Nanobody substitutions against the Citrobacter tail fiber assembly protein

Target, the Citrobacter tail fiber assembly protein: YKALFDAQGKGKIIKPDDNGYPVASEPVIDYVATAEAERTRRMSALTLRINRLVEAQDDGDITDSELAELAVLRECRTKLRRMDLSNAPDIDWPEVPGDVA

Starting nanobody, numbered sequentially along the chain: QVQLVETGGGLVQPGGSLRLSCAASGFNVSDLLMGWARQVPGKGLEWVSYIDSDGYIGYQDSVKGRFTISRDNAKSTVYLQMNSLKPEDTAVYYCATLVFDEGTGGPTFSWGQGTQVTVSS

All structures and outcomes here were computational predictions, and none was confirmed by experiment.

Design 1. Here Y56E+Y59F sharply lowered predicted binding. In the binder's CDR2, Tyr56 had rested against target Arg74, while Tyr59 had only grazed target Leu67. The variant could not be placed reliably on the target. Glutamate might have paired with the arginine, so the result may mean that aromatic surface mattered more than charge at position 56, although the two substitutions were not separated.

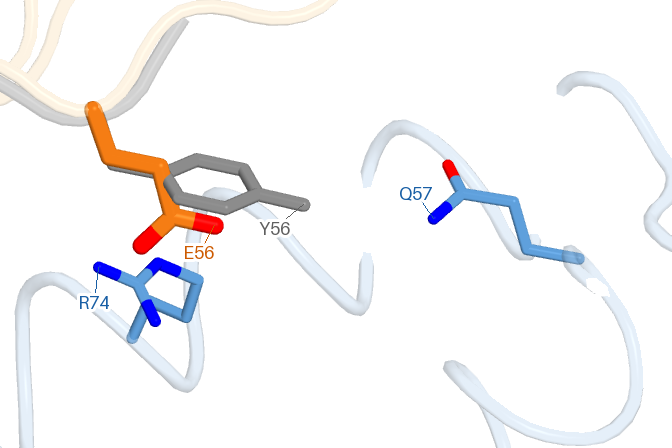
Y56E overlaid on the parent pose near target Gln57 and Arg74, with the old side chain gray, the new one orange and target residues blue. These views use one predicted model apiece and draw its polar contacts as dashes; the text follows the consensus of the predictions, so the two can differ.

Design 2. Relative to the parent sequence, L33Y+S53R made the nanobody a far poorer predicted binder. Leu33 in CDR1 had lain against target Ala71 and Glu75, and Ser53 in CDR2 had hydrogen-bonded to target Glu75 and Arg82. No dependable binding arrangement emerged. Both replacements were larger, and either could have crowded the close approach to the target helix.

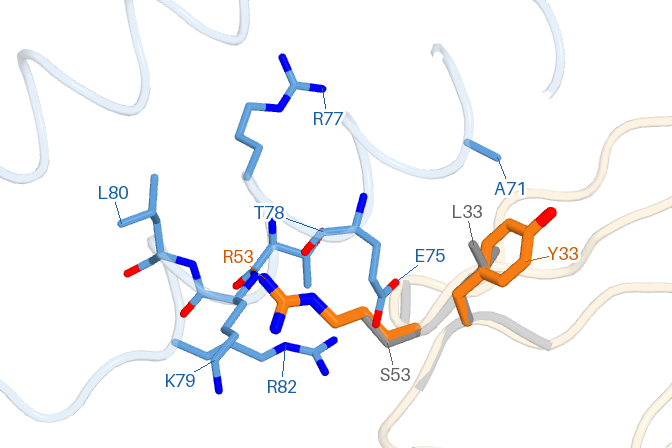
L33Y+S53R overlaid on the parent pose near target Ala71, Glu75, Thr78 and Arg82.

Design 3. In the predictions, L98F+F100R appeared to compromise binding severely. In the binder's CDR3, Leu98 had touched target Val72 and Glu75, and Phe100 had covered target Glu75, Cys76 and Lys79. The variant's position was too uncertain to read contacts from. Extra bulk at 98 and a positive charge beside target Lys79 were both plausible causes.

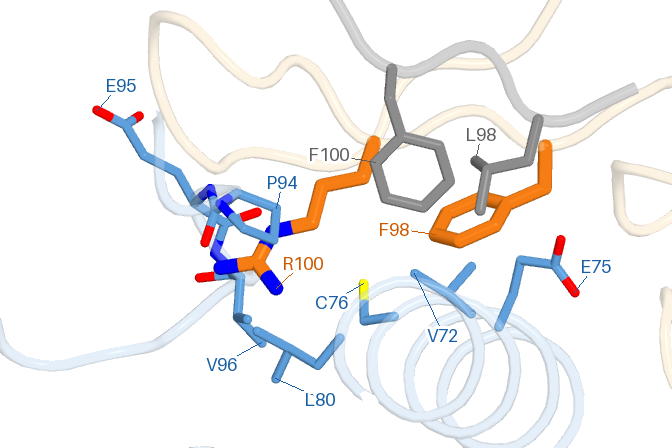
L98F+F100R overlaid on the parent pose near target Val72, Glu75, Cys76 and Pro94.

Design 4. Y56W+L98M was a gain for predicted binding. Where binder Tyr56 had reached only target Arg74, the broader Trp56 ring also covered Leu67, Leu70 and Ala71. Binder Met98 kept leucine's contacts with target Val72 and Glu75. Binder Tyr50 picked up target Ala68, while framework Trp47 let go of Ala68 and target Asp64. Wider hydrophobic coverage offered a likely explanation, though neither substitution was tested alone. Both entered the parent sequence.

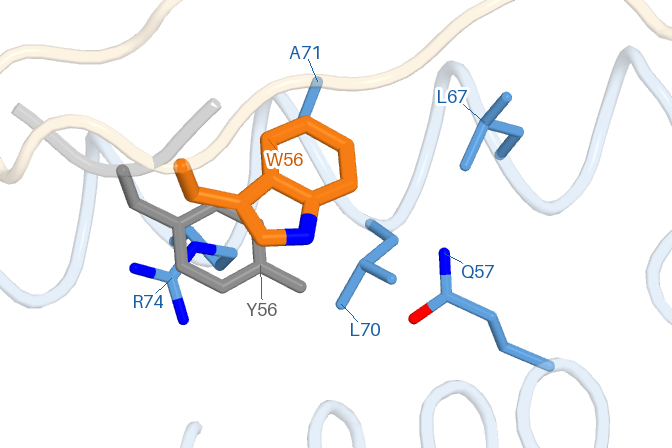
Y56W with target Gln57, Leu67, Leu70, Ala71 and Arg74.

Design 5. Summary for D52I+G105R: a large predicted setback. In CDR2, Ile52 touched target Ala71 and Arg74 but could not replace the salt bridge from Asp52 to Arg74. Nearby, binder Asp54 lost its hydrogen bond to target Thr78 and its salt bridges to Arg81 and Arg82. In CDR3, Arg105 simply kept glycine's backbone hydrogen bond with target Glu95. The contacts suggested damage to the polar network of CDR2, without excluding a cost from Arg105.

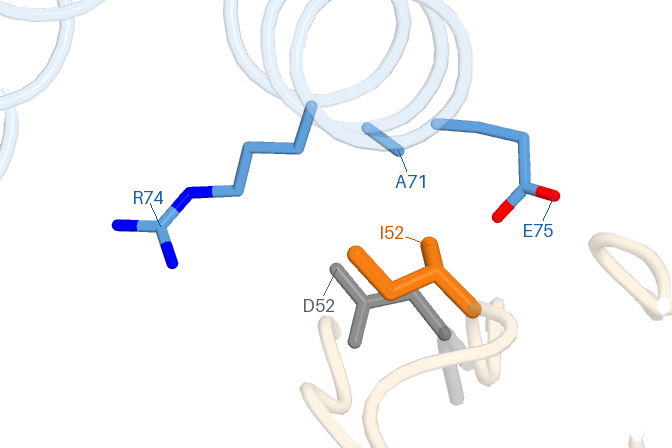
D52I with target Ala71, Arg74 and Glu75.

Design 6. G105H+G106L on the target: a predicted improvement. These CDR3 glycines had offered only a backbone hydrogen bond and a faint touch at target Glu95. His105 kept that bond, lay against target Asp92 and Glu95, and hydrogen-bonded to the backbone of target Trp93. Binder Leu106 also settled against Glu95, and binder Asp54 drew against target Thr78. Adding side chains probably gave CDR3 a fuller fit to the target loop and may have limited its flexibility. Both substitutions were carried forward.

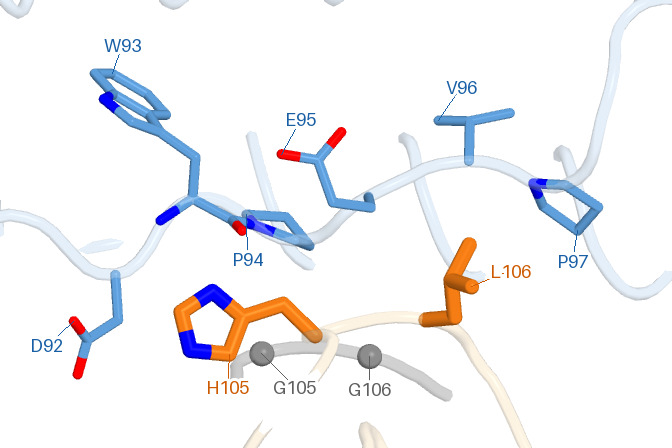
G105H+G106L with target residues Asp92 through Pro97.

Design 7. Here D52E+L106Y greatly lowered modelled binding. Binder Glu52 retained the salt bridge to target Arg74 and reached Ala71, while binder Tyr106 added target Pro97 to the Glu95 contact. Other contacts formed too, but the binder lost hydrogen bonds from Ser53 to target Arg82 and from Asp54 to target Thr78, and its Tyr50 left target Ala68. The longer acid may have displaced CDR2, although the contacts did not clearly account for so large a drop.

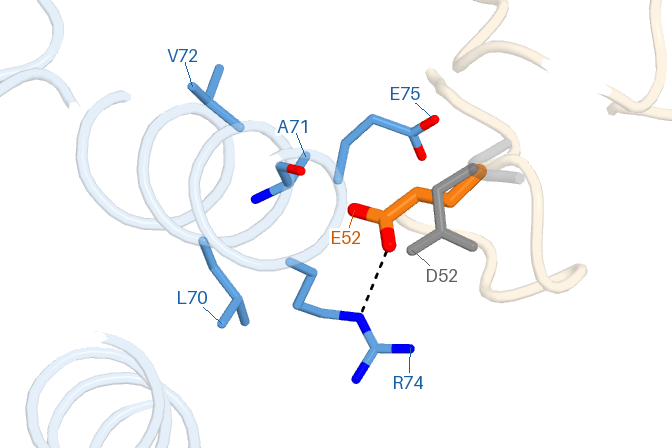
D52E with target Leu70, Ala71, Val72, Arg74 and Glu75.

Design 8. Relative to the parent sequence, F100P made the nanobody a much poorer predicted binder. Binder Phe100 had spanned Cys76 and Lys79 on the target helix and Pro94 on the target loop, whereas proline only brushed Lys79. Binder His105 also lost its hydrogen bond to target Trp93 and its packing against Glu95. This single substitution suggested that the ring supported the surrounding CDR3 contacts, though proline may also have distorted the backbone.

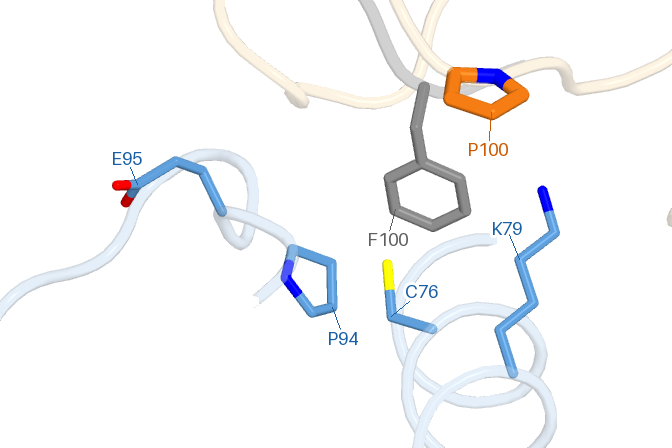
F100P with target Cys76, Lys79, Pro94 and Glu95.

Design 9. As modelled, S53A appeared to compromise binding badly. Binder Ser53 had hydrogen-bonded to target Glu75 through its side chain, and to Glu75 and Arg82 through its backbone. Alanine kept only glancing contact with those residues and target Thr78. Farther away, binder His105 gained target Pro94 but lost its Trp93 bond and Glu95 packing. Since only a hydroxyl was removed, that group probably held this part of CDR2 against the helix.

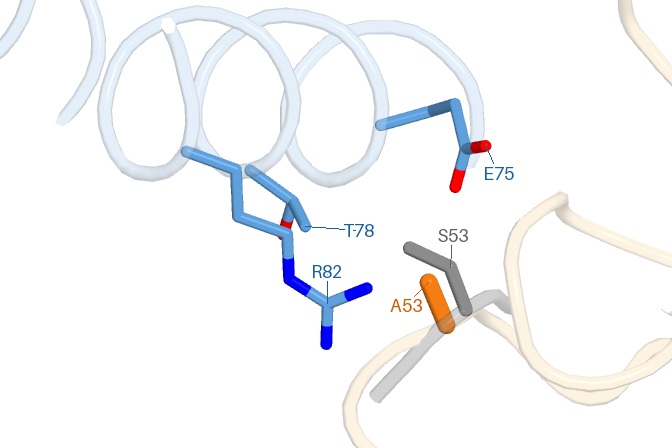
S53A with target Glu75, Thr78 and Arg82.

Design 10. F100L+H105G was a heavy loss for predicted binding. Binder Leu100 still met target Cys76 and Lys79 but fell short of Pro94. Returning binder position 105 to glycine left only slight contact with target Pro94 and Glu95, and binder Ser53 lost its backbone bond to target Arg82. Both substitutions withdrew contact from the target loop, a likely cost that could not be divided between them.

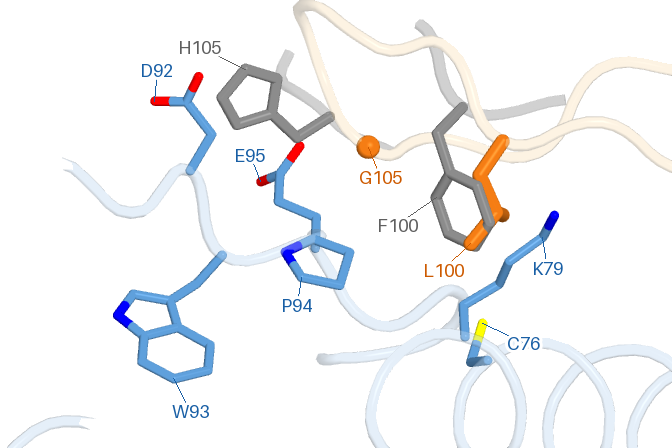
F100L+H105G with target Cys76, Lys79 and Asp92 through Glu95.

Design 11. Summary for L32N: a predicted improvement. Leu32 in CDR1 had scarcely reached target Glu75, whereas Asn32 hydrogen-bonded to target Lys79. The backbone of binder Asp31 bonded to the same lysine, and in CDR3, Leu106 gained target Val96 and Pro107 gained target Cys76. An amide able to accept a hydrogen bond apparently suited this charged patch better than an underused hydrophobic side chain. L32N joined the parent sequence.

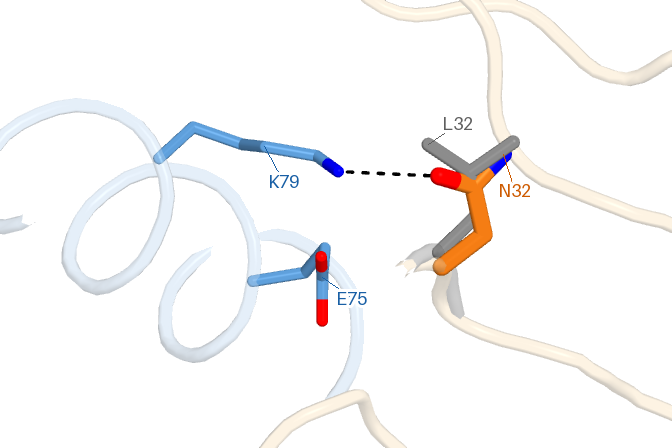
L32N with target Glu75 and Lys79.

Design 12. S53D+F100E on the target: a severe predicted impairment. Binder Ser53 had bonded to target Glu75, and binder Phe100 had nestled among target Cys76, Lys79 and Pro94. The variant gave no trustworthy complex. Aspartate probably faced repulsion from Glu75, and any attraction between the new glutamate and Lys79 seemed insufficient to rescue the pair.

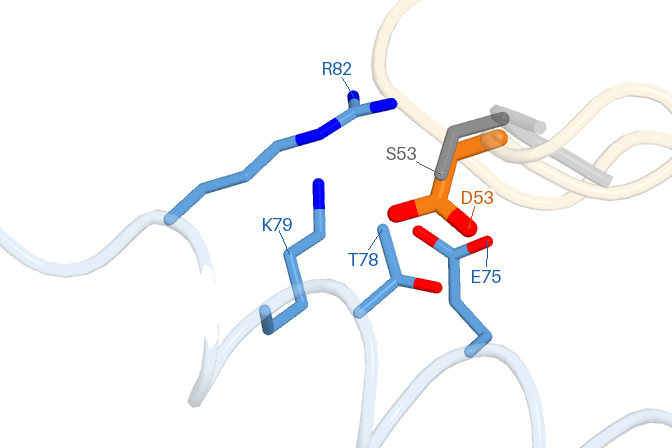
S53D overlaid on the parent pose near target Glu75, Thr78, Lys79 and Arg82.

Design 13. Here D31I+Y50R steeply lowered predicted binding. Tyr50 in CDR2 had covered target Leu67, Ala68 and Ala71. Arginine kept only Ala71 and brought a positive charge close to target Arg74. In CDR1, Ile31 merely skimmed target Arg82, and positions 31 and 32 lost their bonds to target Lys79. Binder Leu33 also left Ala71, and binder Asp54 lost its bond to target Thr78. Repulsion and lost packing may both have loosened the interface.

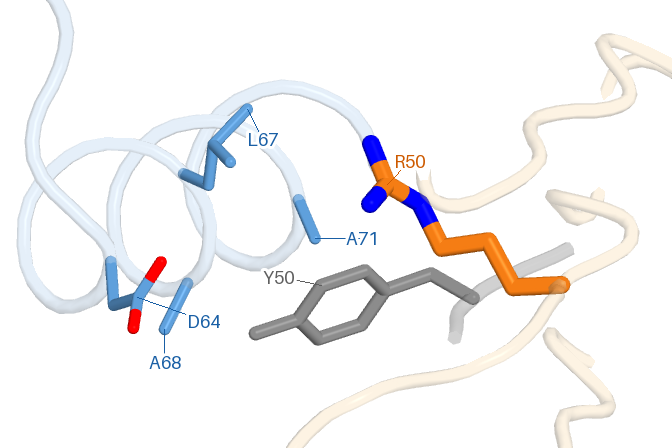
Y50R with target Asp64, Leu67, Ala68 and Ala71.

Design 14. Relative to the parent sequence, Y59M+M98W made the nanobody a far poorer binder in the predictions. Binder position 59 remained at the fringe of target Leu67. Binder Trp98 kept target Val72 and Glu75 and added Cys76 and Pro97. However, binder Asn32 lost its bond to target Lys79, and binder His105 lost its bond to target Trp93 and its Glu95 packing. The large ring may have displaced more useful contacts, consistent with the earlier Phe98 design, though neither aromatic was tested alone.

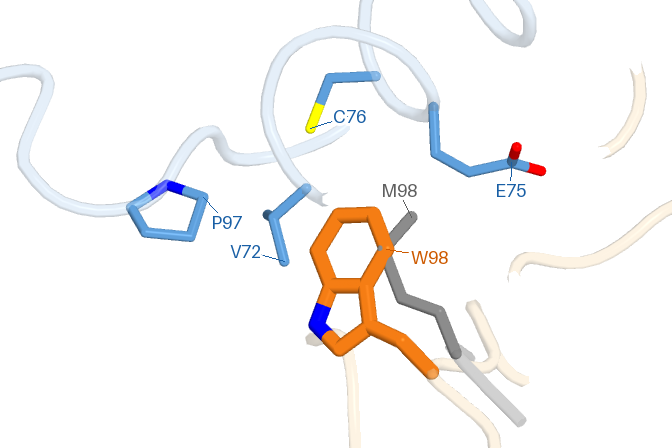
M98W with target Val72, Glu75, Cys76 and Pro97.

Design 15. In the computed comparison, D31I+D54T appeared to compromise binding. This time binder Ile31 preserved the backbone bond to target Lys79. Binder Thr54 still touched target Thr78 and formed a hydrogen bond to Arg74, but it gave up aspartate's bond to Thr78 and salt bridges to target Arg81 and Arg82. Losing the charge beside those arginines was the likelier cause, although a contribution from Ile31 remained possible.

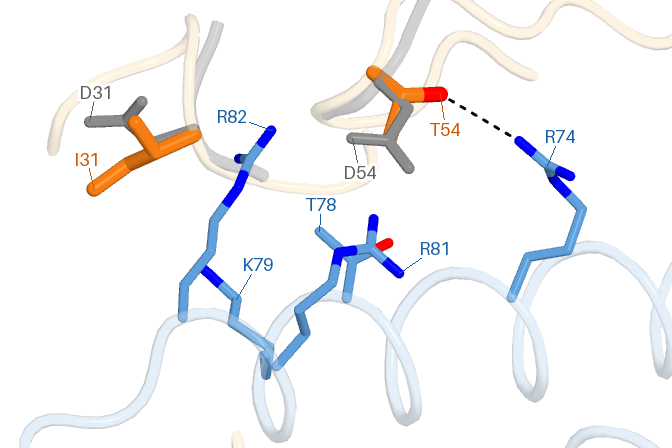
D31I+D54T with target Arg74, Thr78, Lys79, Arg81 and Arg82.

Design 16. Y50L+Y59Q was predicted to be roughly binding-neutral. Binder Leu50 held target Leu67 and Ala71 but not Ala68, and binder Gln59 stayed marginal to Leu67. Framework Trp47 regained Ala68 and its backbone bond to target Asp64, while binder Trp56 slipped off Leu67. These exchanges may have balanced, suggesting that a smaller nonpolar side chain could serve at position 50. The parent sequence was retained.

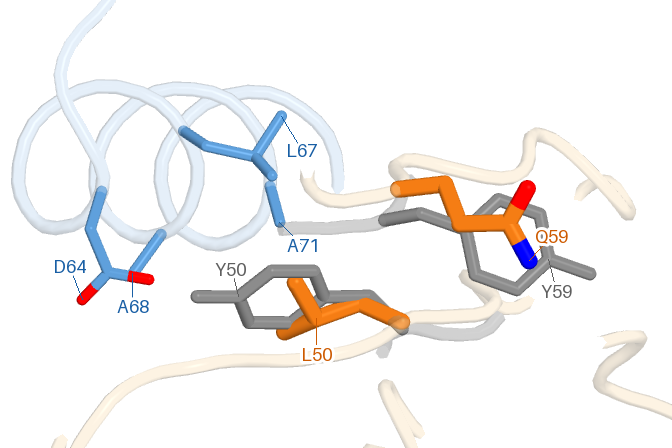
Y50L+Y59Q with target Asp64, Leu67, Ala68 and Ala71.

The best sequence overall came from design 11 and carried L32N+Y56W+L98M+G105H+G106L. It was predicted to bind far better than the starting nanobody, with a confidently modelled interface.

Final nanobody: QVQLVETGGGLVQPGGSLRLSCAASGFNVSDNLMGWARQVPGKGLEWVSYIDSDGWIGYQDSVKGRFTISRDNAKSTVYLQMNSLKPEDTAVYYCATMVFDEGTHLPTFSWGQGTQVTVSS

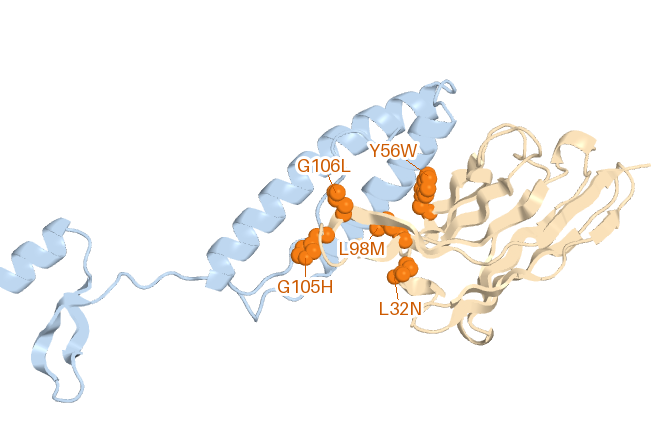
The whole final complex, with the target pale blue, the binder pale orange and side chains that differ from the start as orange spheres.

The predictions favored a binder that matched both the nonpolar and charged stretches of the target helix while holding the neighboring loop. Over target Leu67 to Ala71, they favored a broad aromatic at binder position 56 and tyrosine at 50, with leucine tolerated there alongside Y59Q. Along target Arg74 to Arg82, they favored short polar side chains on the binder: Asp52 for Arg74, Ser53 for Glu75, Asp54 for Thr78, Arg81 and Arg82, and Asn32 for Lys79. Binder Leu33, Met98, Pro107 and Phe109 supplied nonpolar contact around target Val72. Binder Phe100 bridged helix and loop, while His105 and Leu106 engaged the target loop between Asp92 and Val96.

The clearest evidence supported binder Asn32, Ser53 and Phe100, since each position was changed alone. The predictions disfavored removing the hydroxyl at 53 or the ring at 100. Less directly, paired substitutions argued against lengthening or neutralizing Asp52, removing the charge at 54, placing glutamate at 56 or arginine at 50, and putting aromatics at 33 or 98. Added bulk was favored only in designs that kept the CDR2 hydrogen bonds and salt bridges and the CDR3 hold on the target loop.